Student: The target is an ASCH domain-containing protein from a Thermoproteota archaeon, possibly just one domain of it: MGRRKSLRFDKRYVDSILRGEKVTTIRRTTRLKPGDVVNLVAGGEVFGEALVKDVKRVSLSGLTDEEARRDGFESKEGLVKALKRYYGRKVLEEDQLWMIEFQLLGSGDERVEGEEG

The starting antibody Fv, numbered sequentially along each chain, is: VH: DVQLQESGPSLVKPSQTLSLTCSVTGDSKNGNYVSWIRKFPGNRLEYMGFVIGNGISYYNPSLKSRISITRDTSKNQYYLDLNSVTTEDTATYYCANSYFDYWGQGTLVTVSA VL: DIVLTQSPATLSVTPGNSVSLSCRASQSVGRNLHWYQQKSHESPRLLIKYASTLESGIPSRFSGSGSGTDFTLSINSVETEDFGMYFCQQNIRIVETFGGGTKLEIK

Predicted starting complex, target first:
Amino acid sequence: MGRRKSLRFDKRYVDSILRGEKVTTIRRTTRLKPGDVVNLVAGGEVFGEALVKDVKRVSLSGLTDEEARRDGFESKEGLVKALKRYYGRKVLEEDQLWMIEFQLLGSGDERVEGEEG
Amino acid sequence: DVQLQESGPSLVKPSQTLSLTCSVTGDSKNGNYVSWIRKFPGNRLEYMGFVIGNGISYYNPSLKSRISITRDTSKNQYYLDLNSVTTEDTATYYCANSYFDYWGQGTLVTVSA
Amino acid sequence: DIVLTQSPATLSVTPGNSVSLSCRASQSVGRNLHWYQQKSHESPRLLIKYASTLESGIPSRFSGSGSGTDFTLSINSVETEDFGMYFCQQNIRIVETFGGGTKLEIK
């Protein structure tokens, strides 16, 4: 049983994640795979747990307003602006980013797990 | 397009194990797991659990001691085993993909002496 | 568990009129609320995903609205093919749950 992986977020996203308004995150690189269980971390503190549901390649030019809303932004323009702030202007040249879709696990003892036999 | 089809017995005796197979065919661009859902007489739907493409399963806690959901990637088949059934397990059983936009046709399983 | 309460249980409507179906969650699900139609002897059919996004191939007379705990499915100018059961479903967190359904029937 290895150490649980983490997804780190700016504190500004904690509430939107917990409300289910942000169900994806876009990263330049990732080691996460569908089925991973991760700690959700902000400011060095765990604020939740999630199941990684999907990991797919995306490009900035291919993002849609609907994908931006699932990432917690009102529009593609807002999402792109946030990505530039976080990763710098070079992100504009990236045609292969990773969209990670995650689903919250229940609080406390409500977790549903399968065990490999 | 993705197609799912459930198969297995239509009649199971109490205390036995209900075993069903979901066969998946077609192009699944974003499907990474299969879920099992059942519909009781009276139209109540219950989410049973799922198995992810890497073989890890998650179950509804109400079924945890009795349920097993597994897969065979070489055959693109997914399996439901529900142990120690009673007449209250009589339902139509469905499998569905990760986004619930593709469902099998459903199979009615009756649990009766 | 997050309980989804659908109302009314049965809704009678004359074709051509418009209807609204309600789904209320016991706690916030954000926009993680999806609507399905199920006709007799058929599998459920996804209509609306993420509260308001119309699934490909679904007629534009269907629409969804709401966020948090209160959600509405609207059918503008009901057609005879629309009669059947309608279910809401949430997936904000594991375990996912369904509402008890609304039966839409001819008046």

Tutor: Every structure and outcome here reflects a computational prediction rather than a laboratory measurement.

Student: Trial 1 is heavy-chain Y99K + light-chain E96N. What happens?

Tutor: The pair is predicted to be tolerated, without gain, so the starting design remains the incumbent. In CDR-H3, Y99 hydrogen-bonds to target E101, whereas the positively charged K99 forms a salt bridge with target D54. In CDR-L3, N96 loses the glutamate's hydrogen bond to target Q103. The pose shifts, and gain and loss may cancel.

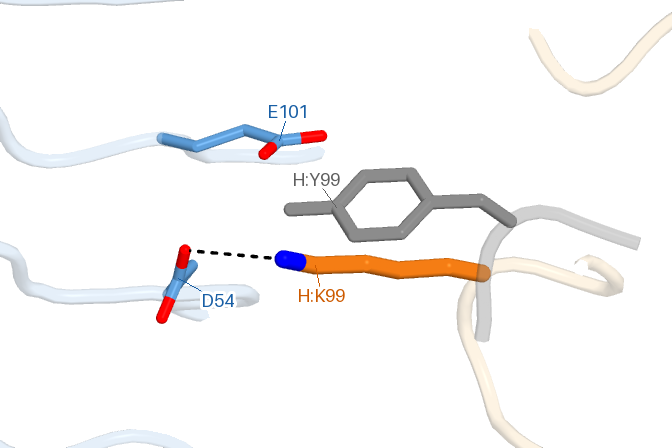
Heavy-chain Y99K near target D54 and E101, with the old side chain gray, the new orange and target residues blue. Here and below, any dashes link polar atoms that lie close in one sampled model; the discussion ignores those that don't recur across predictions.

Student: Trial 2 is heavy-chain G53Y + I56R with light-chain I92L + R93N.

Tutor: The modelled interface improves, making this the incumbent. In CDR-H2, Y53 puts a ring against target P34 where glycine had no steady contact, while position 56 stays peripheral. In CDR-L3, position 92 moves from target R19 and G20 to L104. N93 keeps arginine's contact with L104, adds G106 and hydrogen-bonds through its backbone to Q103. The added contacts plausibly help, but no single change can take the credit.

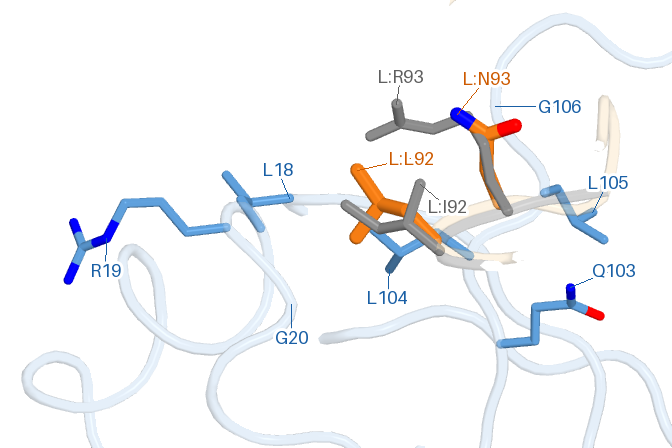
Light-chain R93N and I92L near target R19, G20 and Q103 to G106.

Student: What about trial 3, heavy-chain Y59S + light-chain N91I?

Tutor: It underperforms the incumbent in silico. Neither residue at heavy-chain 59 steadily touches the target, and light-chain I91 keeps the backbone hydrogen bond to target Q103. The losses lie elsewhere in the light chain: G30's bond to target R19, L92's packing on L104 and N93's bond to Q103. Despite new bonds elsewhere, the light-chain loops may sit less well.

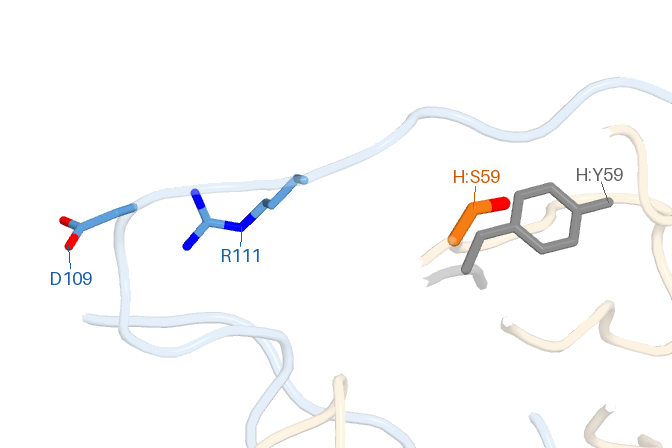
Heavy-chain Y59S with target D109 and R111.

Student: Trial 4 combines heavy-chain R56N + Y59F + Y99N with light-chain V29E.

Tutor: These changes are predicted to be severely damaging. Heavy-chain 56 and light-chain 29 remain marginal, and heavy-chain F59 gains contact with target V112. But the short N99 loses tyrosine's packing and hydrogen bond with target E101, and light-chain N93 comes away from L104 and G106. I suspect position 99 needs more reach.

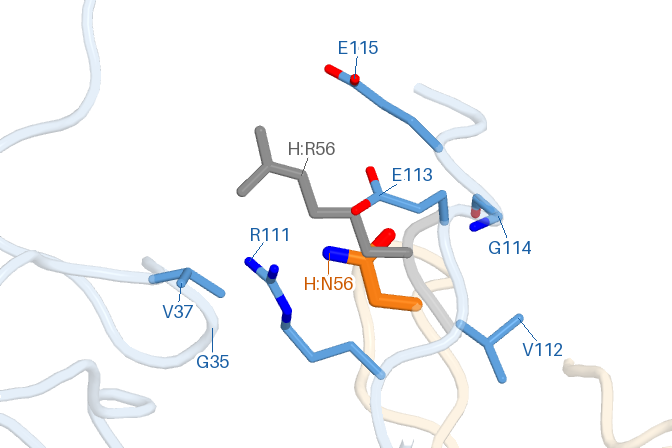
Heavy-chain R56N with target G35, V37 and R111 to E115.

Student: Trial 5 is heavy-chain S57A with light-chain G30P + R31G + L92V.

Tutor: The modelled interface deteriorates sharply, and no reliable pose emerges. In the incumbent's CDR-L1, G30 makes a backbone hydrogen bond with target R19, and R31 sits near the like-charged R69. Light-chain L92 rests on target L104, while heavy-chain S57 is peripheral. Proline constrains the backbone and lacks an amide hydrogen, so it could disrupt CDR-L1, but that is inference.

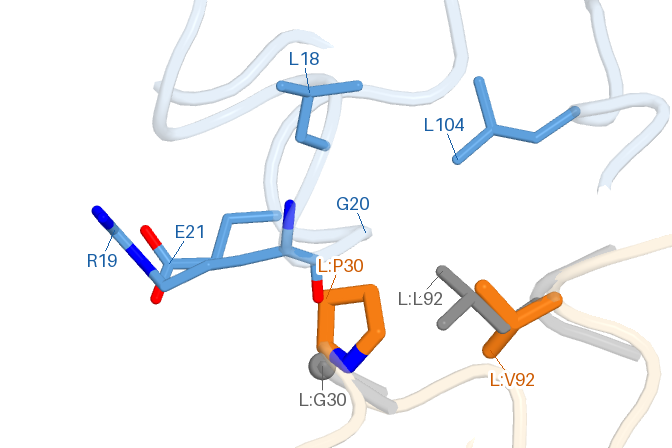
Light-chain G30P and L92V overlaid on the incumbent's pose, near target L18 to E21 and L104.

Student: And trial 6, heavy-chain Y33V + Y53S with light-chain N91S + N93P?

Tutor: This set is predicted to weaken binding greatly. In CDR-H1, V33 keeps the ring's contact with target L51 but loses K53. Heavy-chain S53 trades packing on target P34 for a hydrogen bond to G35's backbone. Light-chain 91 and 93 both lose their backbone bonds to target Q103, and the pose shifts. Several supports go together, so blame is hard to assign.

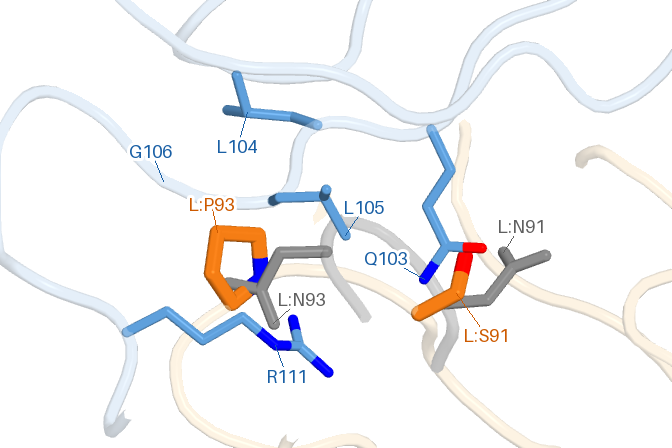
Light-chain N93P and N91S near target Q103 to G106.

Student: Trial 7 pairs heavy-chain Y33S + Y59T with light-chain V29G + R31N.

Tutor: It underperforms badly in silico, with no dependable placement on the target. Of the replaced residues, only heavy-chain Y33 had substantial packing, against target L51 and K53. Serine cannot cover that surface, which makes it a suspect, although the CDR-L1 changes could also alter that loop's shape.

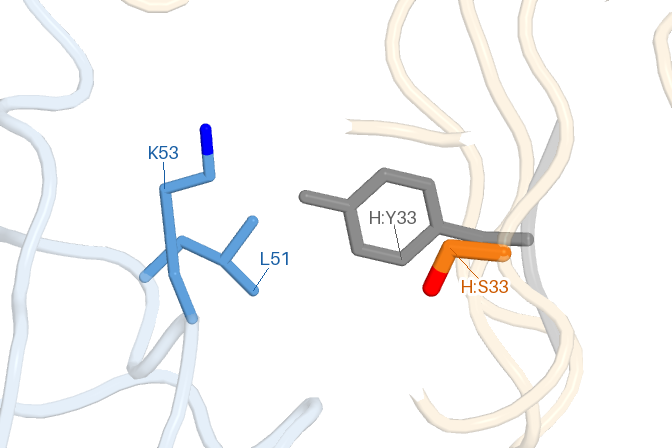
Heavy-chain Y33S with target L51 and K53.

Student: How does trial 8 fare, with heavy-chain G55A + Y58R and light-chain L92G + I94N?

Tutor: The combination is predicted to be harmful. Heavy-chain 55 stays marginal, but R58 loses tyrosine's packing on target L105 and E110. Light-chain G92 only grazes target L104, and N94 gives up contacts with Q103 and L105 along with the backbone bond to L104. The pose shifts, and a new salt bridge from heavy-chain R56 to target E49 apparently cannot compensate.

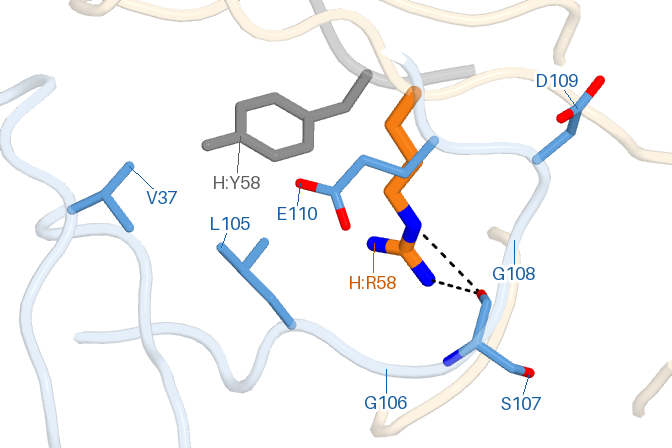
Heavy-chain Y58R with target V37 and L105 to E110.

Student: Trial 9 is light-chain Y50K + E96D.

Tutor: The modelled interface deteriorates. In CDR-L2, Y50 lies against target R70 and hydrogen-bonds to it. K50 still touches R70 but replaces that bond with likely repulsion between positive charges. D96 preserves the bond to target Q103, so lysine is the stronger suspect. Light-chain contacts with target R19 and L104 also disappear.

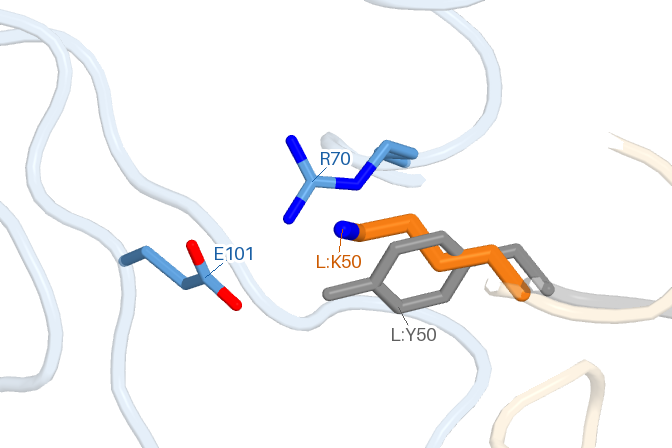
Light-chain Y50K with target R70 and E101.

Student: Trial 10 is heavy-chain I52V + Y99F with light-chain N93P + V95L.

Tutor: These changes are predicted to weaken binding. The smaller heavy-chain V52 loosens from target G35. F99, lacking a hydroxyl, loses the bond to target E101 and rests against K53 and D54. Light-chain 95 contributes little either way. With P93, the backbone bond to target Q103 goes, as does neighboring I94's bond to L104, suggesting that proline suits this loop poorly.

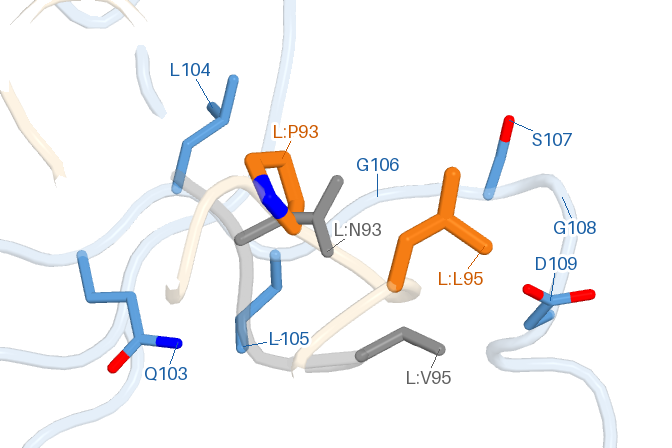
Light-chain N93P and V95L along target Q103 to D109.

Student: What does heavy-chain Y99K + light-chain G30A do in trial 11?

Tutor: It outperforms the incumbent in silico and replaces it. K99 again exchanges target E101 for a salt bridge with D54, this time with light-chain E96 retained. A30 gives up glycine's backbone bond with target R19 but packs against G20 and E21. Heavy-chain Y33 and Y53 and light-chain Y50 also gain contacts, though light-chain L92 loosens from target L104. Charge pairing and closer packing may both contribute.

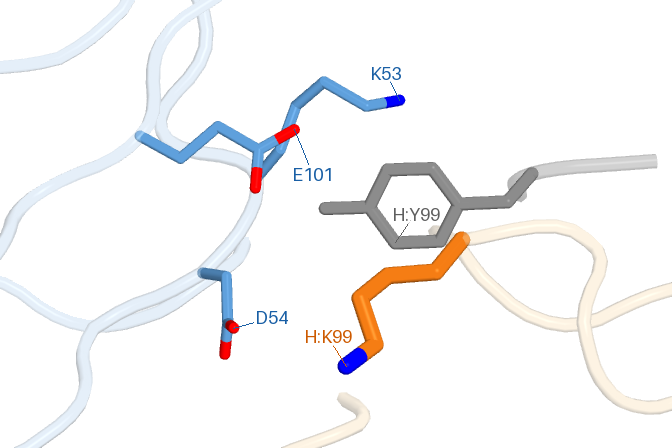
Heavy-chain Y99K with target K53, D54 and E101.

Student: Trial 12 is heavy-chain Y59S with light-chain Y50F + L92N + I94S.

Tutor: The set is predicted to be harmless, but no better, so the incumbent stays. Light-chain F50 keeps packing against target R70 and E101 but loses V23 and the hydrogen bond Y50 now makes to E101. Position 92 stays marginal. S94 preserves the backbone bond to target L104 and contact with L105, adding bonds to G106 and D109. Heavy-chain S59 gains backbone bonds to target D109 and R111. These gains may offset the losses.

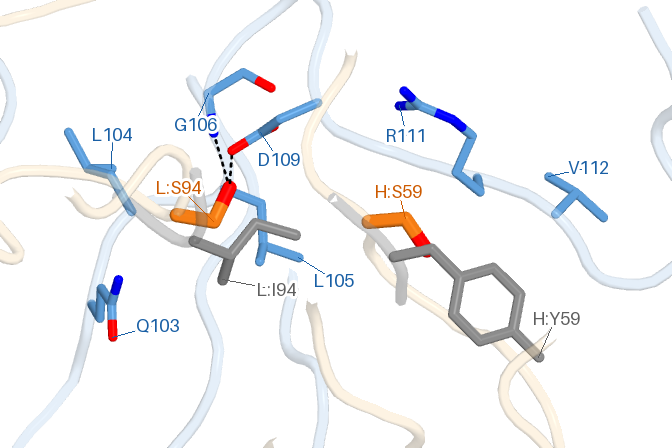
Light-chain I94S and heavy-chain Y59S near target Q103 to G106, D109 and R111.

Student: And heavy-chain Y33N + light-chain T53Y, in trial 13?

Tutor: This pair is predicted to be damaging. Heavy-chain Y33 covers target G35 and L51 and hydrogen-bonds to K53, whereas asparagine only brushes G35 and L51. In CDR-L2, T53 hydrogen-bonds to target E66 and R70, while the bulky tyrosine merely leans on E66. Either loss could explain the result.

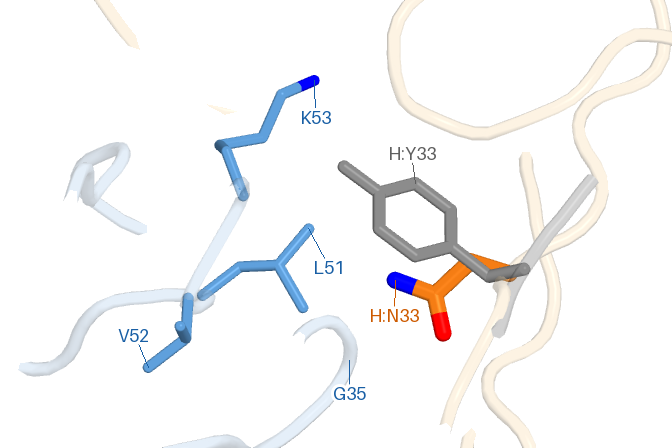
Heavy-chain Y33N with target G35 and L51 to K53.

Student: Trial 14 combines heavy-chain Y33R + Y58K with light-chain T53V + V95M.

Tutor: It is predicted to be very harmful, leaving no trustworthy pose. Positive side chains replace the heavy-chain rings that rested on target L51 and L105, and R33 might also repel target K53. Light-chain V53 resembles threonine in shape but lacks the hydroxyl for bonding to target E66 and R70. Light-chain V95 had no steady contact to lose.

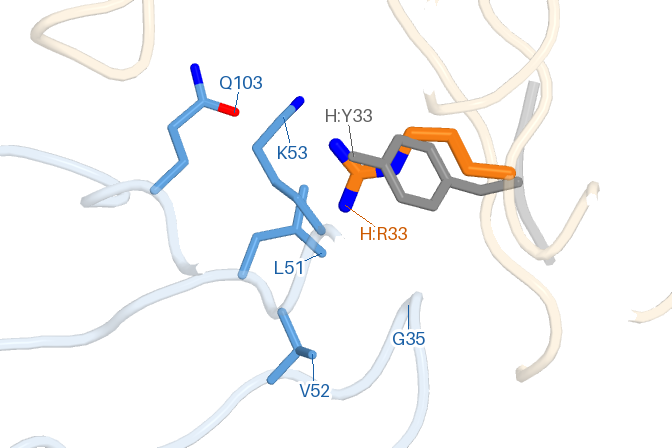
Heavy-chain Y33R overlaid on the incumbent's pose, near target G35, L51 to K53 and Q103.

Student: Trial 15 is heavy-chain S57A + Y58F.

Tutor: Both together are predicted to be tolerated, and the incumbent stands. F58 keeps the ring on target L105 and adds E110, so the hydroxyl seems dispensable. A57 gains a backbone bond with target R111 and contact with E113 where serine had nothing steady, yet these bring no clear benefit.

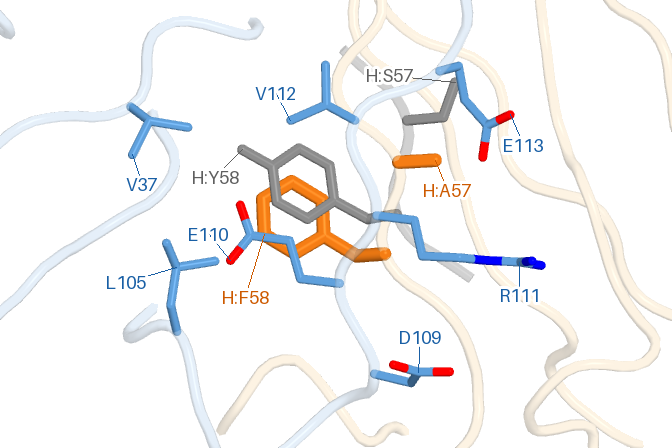
Heavy-chain Y58F and S57A with target L105 and D109 to E113.

Student: What about trial 16, light-chain A30G + Y50F?

Tutor: The variant underperforms in silico. G30 regains the bond with target R19 but loses packing on G20 and E21. F50 retains only target R70, dropping V23 and E101. Heavy-chain Y33's bond to target K53 and K99's packing on D54 also go. Since Y50F was tolerated in trial 12, alanine at 30 may matter, though the accompanying changes differed.

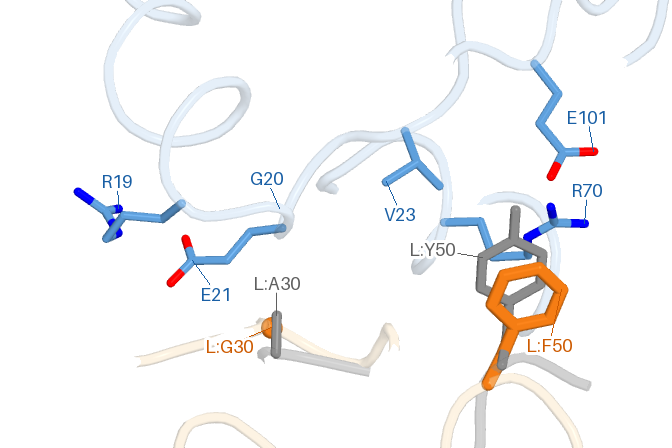
Light-chain Y50F and A30G near target R19 to E21, V23, R70 and E101.

Student: Trial 17 is heavy-chain Y53T + S57H.

Tutor: The modelled interface holds roughly level, so neither change is kept. T53 loses tyrosine's contacts with target K33, G35 and D36, including a hydrogen bond to D36. H57 gains packing and a backbone bond with target E113. That may compensate, and the ring at heavy-chain 53 appears replaceable in this setting.

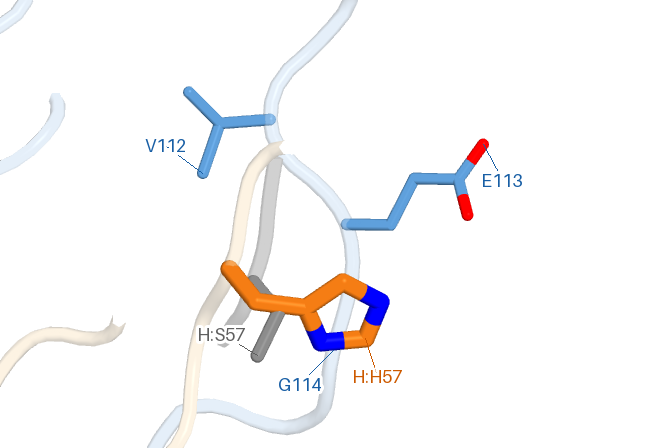
Heavy-chain S57H with target V112 to G114.

Student: Which design is best overall?

Tutor: The one from trial 11, carrying heavy-chain G53Y + I56R + Y99K and light-chain G30A + I92L + R93N. It far outperforms the start in silico, with a confidently predicted interface: VH: DVQLQESGPSLVKPSQTLSLTCSVTGDSKNGNYVSWIRKFPGNRLEYMGFVIYNGRSYYNPSLKSRISITRDTSKNQYYLDLNSVTTEDTATYYCANSKFDYWGQGTLVTVSA VL: DIVLTQSPATLSVTPGNSVSLSCRASQSVARNLHWYQQKSHESPRLLIKYASTLESGIPSRFSGSGSGTDFTLSINSVETEDFGMYFCQQNLNIVETFGGGTKLEIK

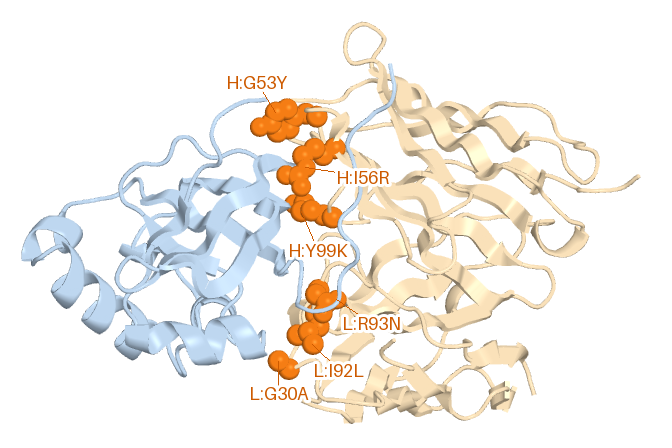
The final complex, with the target pale blue, the binder pale orange and side chains that differ from the start as orange spheres.

Student: So what does this target want from a binder?

Tutor: The predictions favor a CDR-L3 that lies along target Q103 to G106, with backbone hydrogen bonds from light-chain 91, 93 and 94 and a side-chain bond from E96. Position 94 can be isoleucine or serine, both of which keep the bond to L104.

On the heavy chain, they favor tyrosine at 33 over target G35, L51 and K53, an aromatic ring at 58 against L105, and lysine at 99 paired with D54. F50 and I52 add packing on L51 and G35, while 53 and 57 allow some variety. On the light chain, they favor alanine at 30 against target G20 and E21, an aromatic ring at 50 against R70, preferably tyrosine, and threonine at 53 bonding to E66 and R70.

They disfavor replacing heavy-chain Y33, positive charge at heavy-chain 58 or light-chain 50, and proline at light-chain 30 or 93. Extra contacts with the target's tail, from D109 onward, offer no clear gain by themselves. Because every trial combines changes, each preference for an individual residue remains an inference.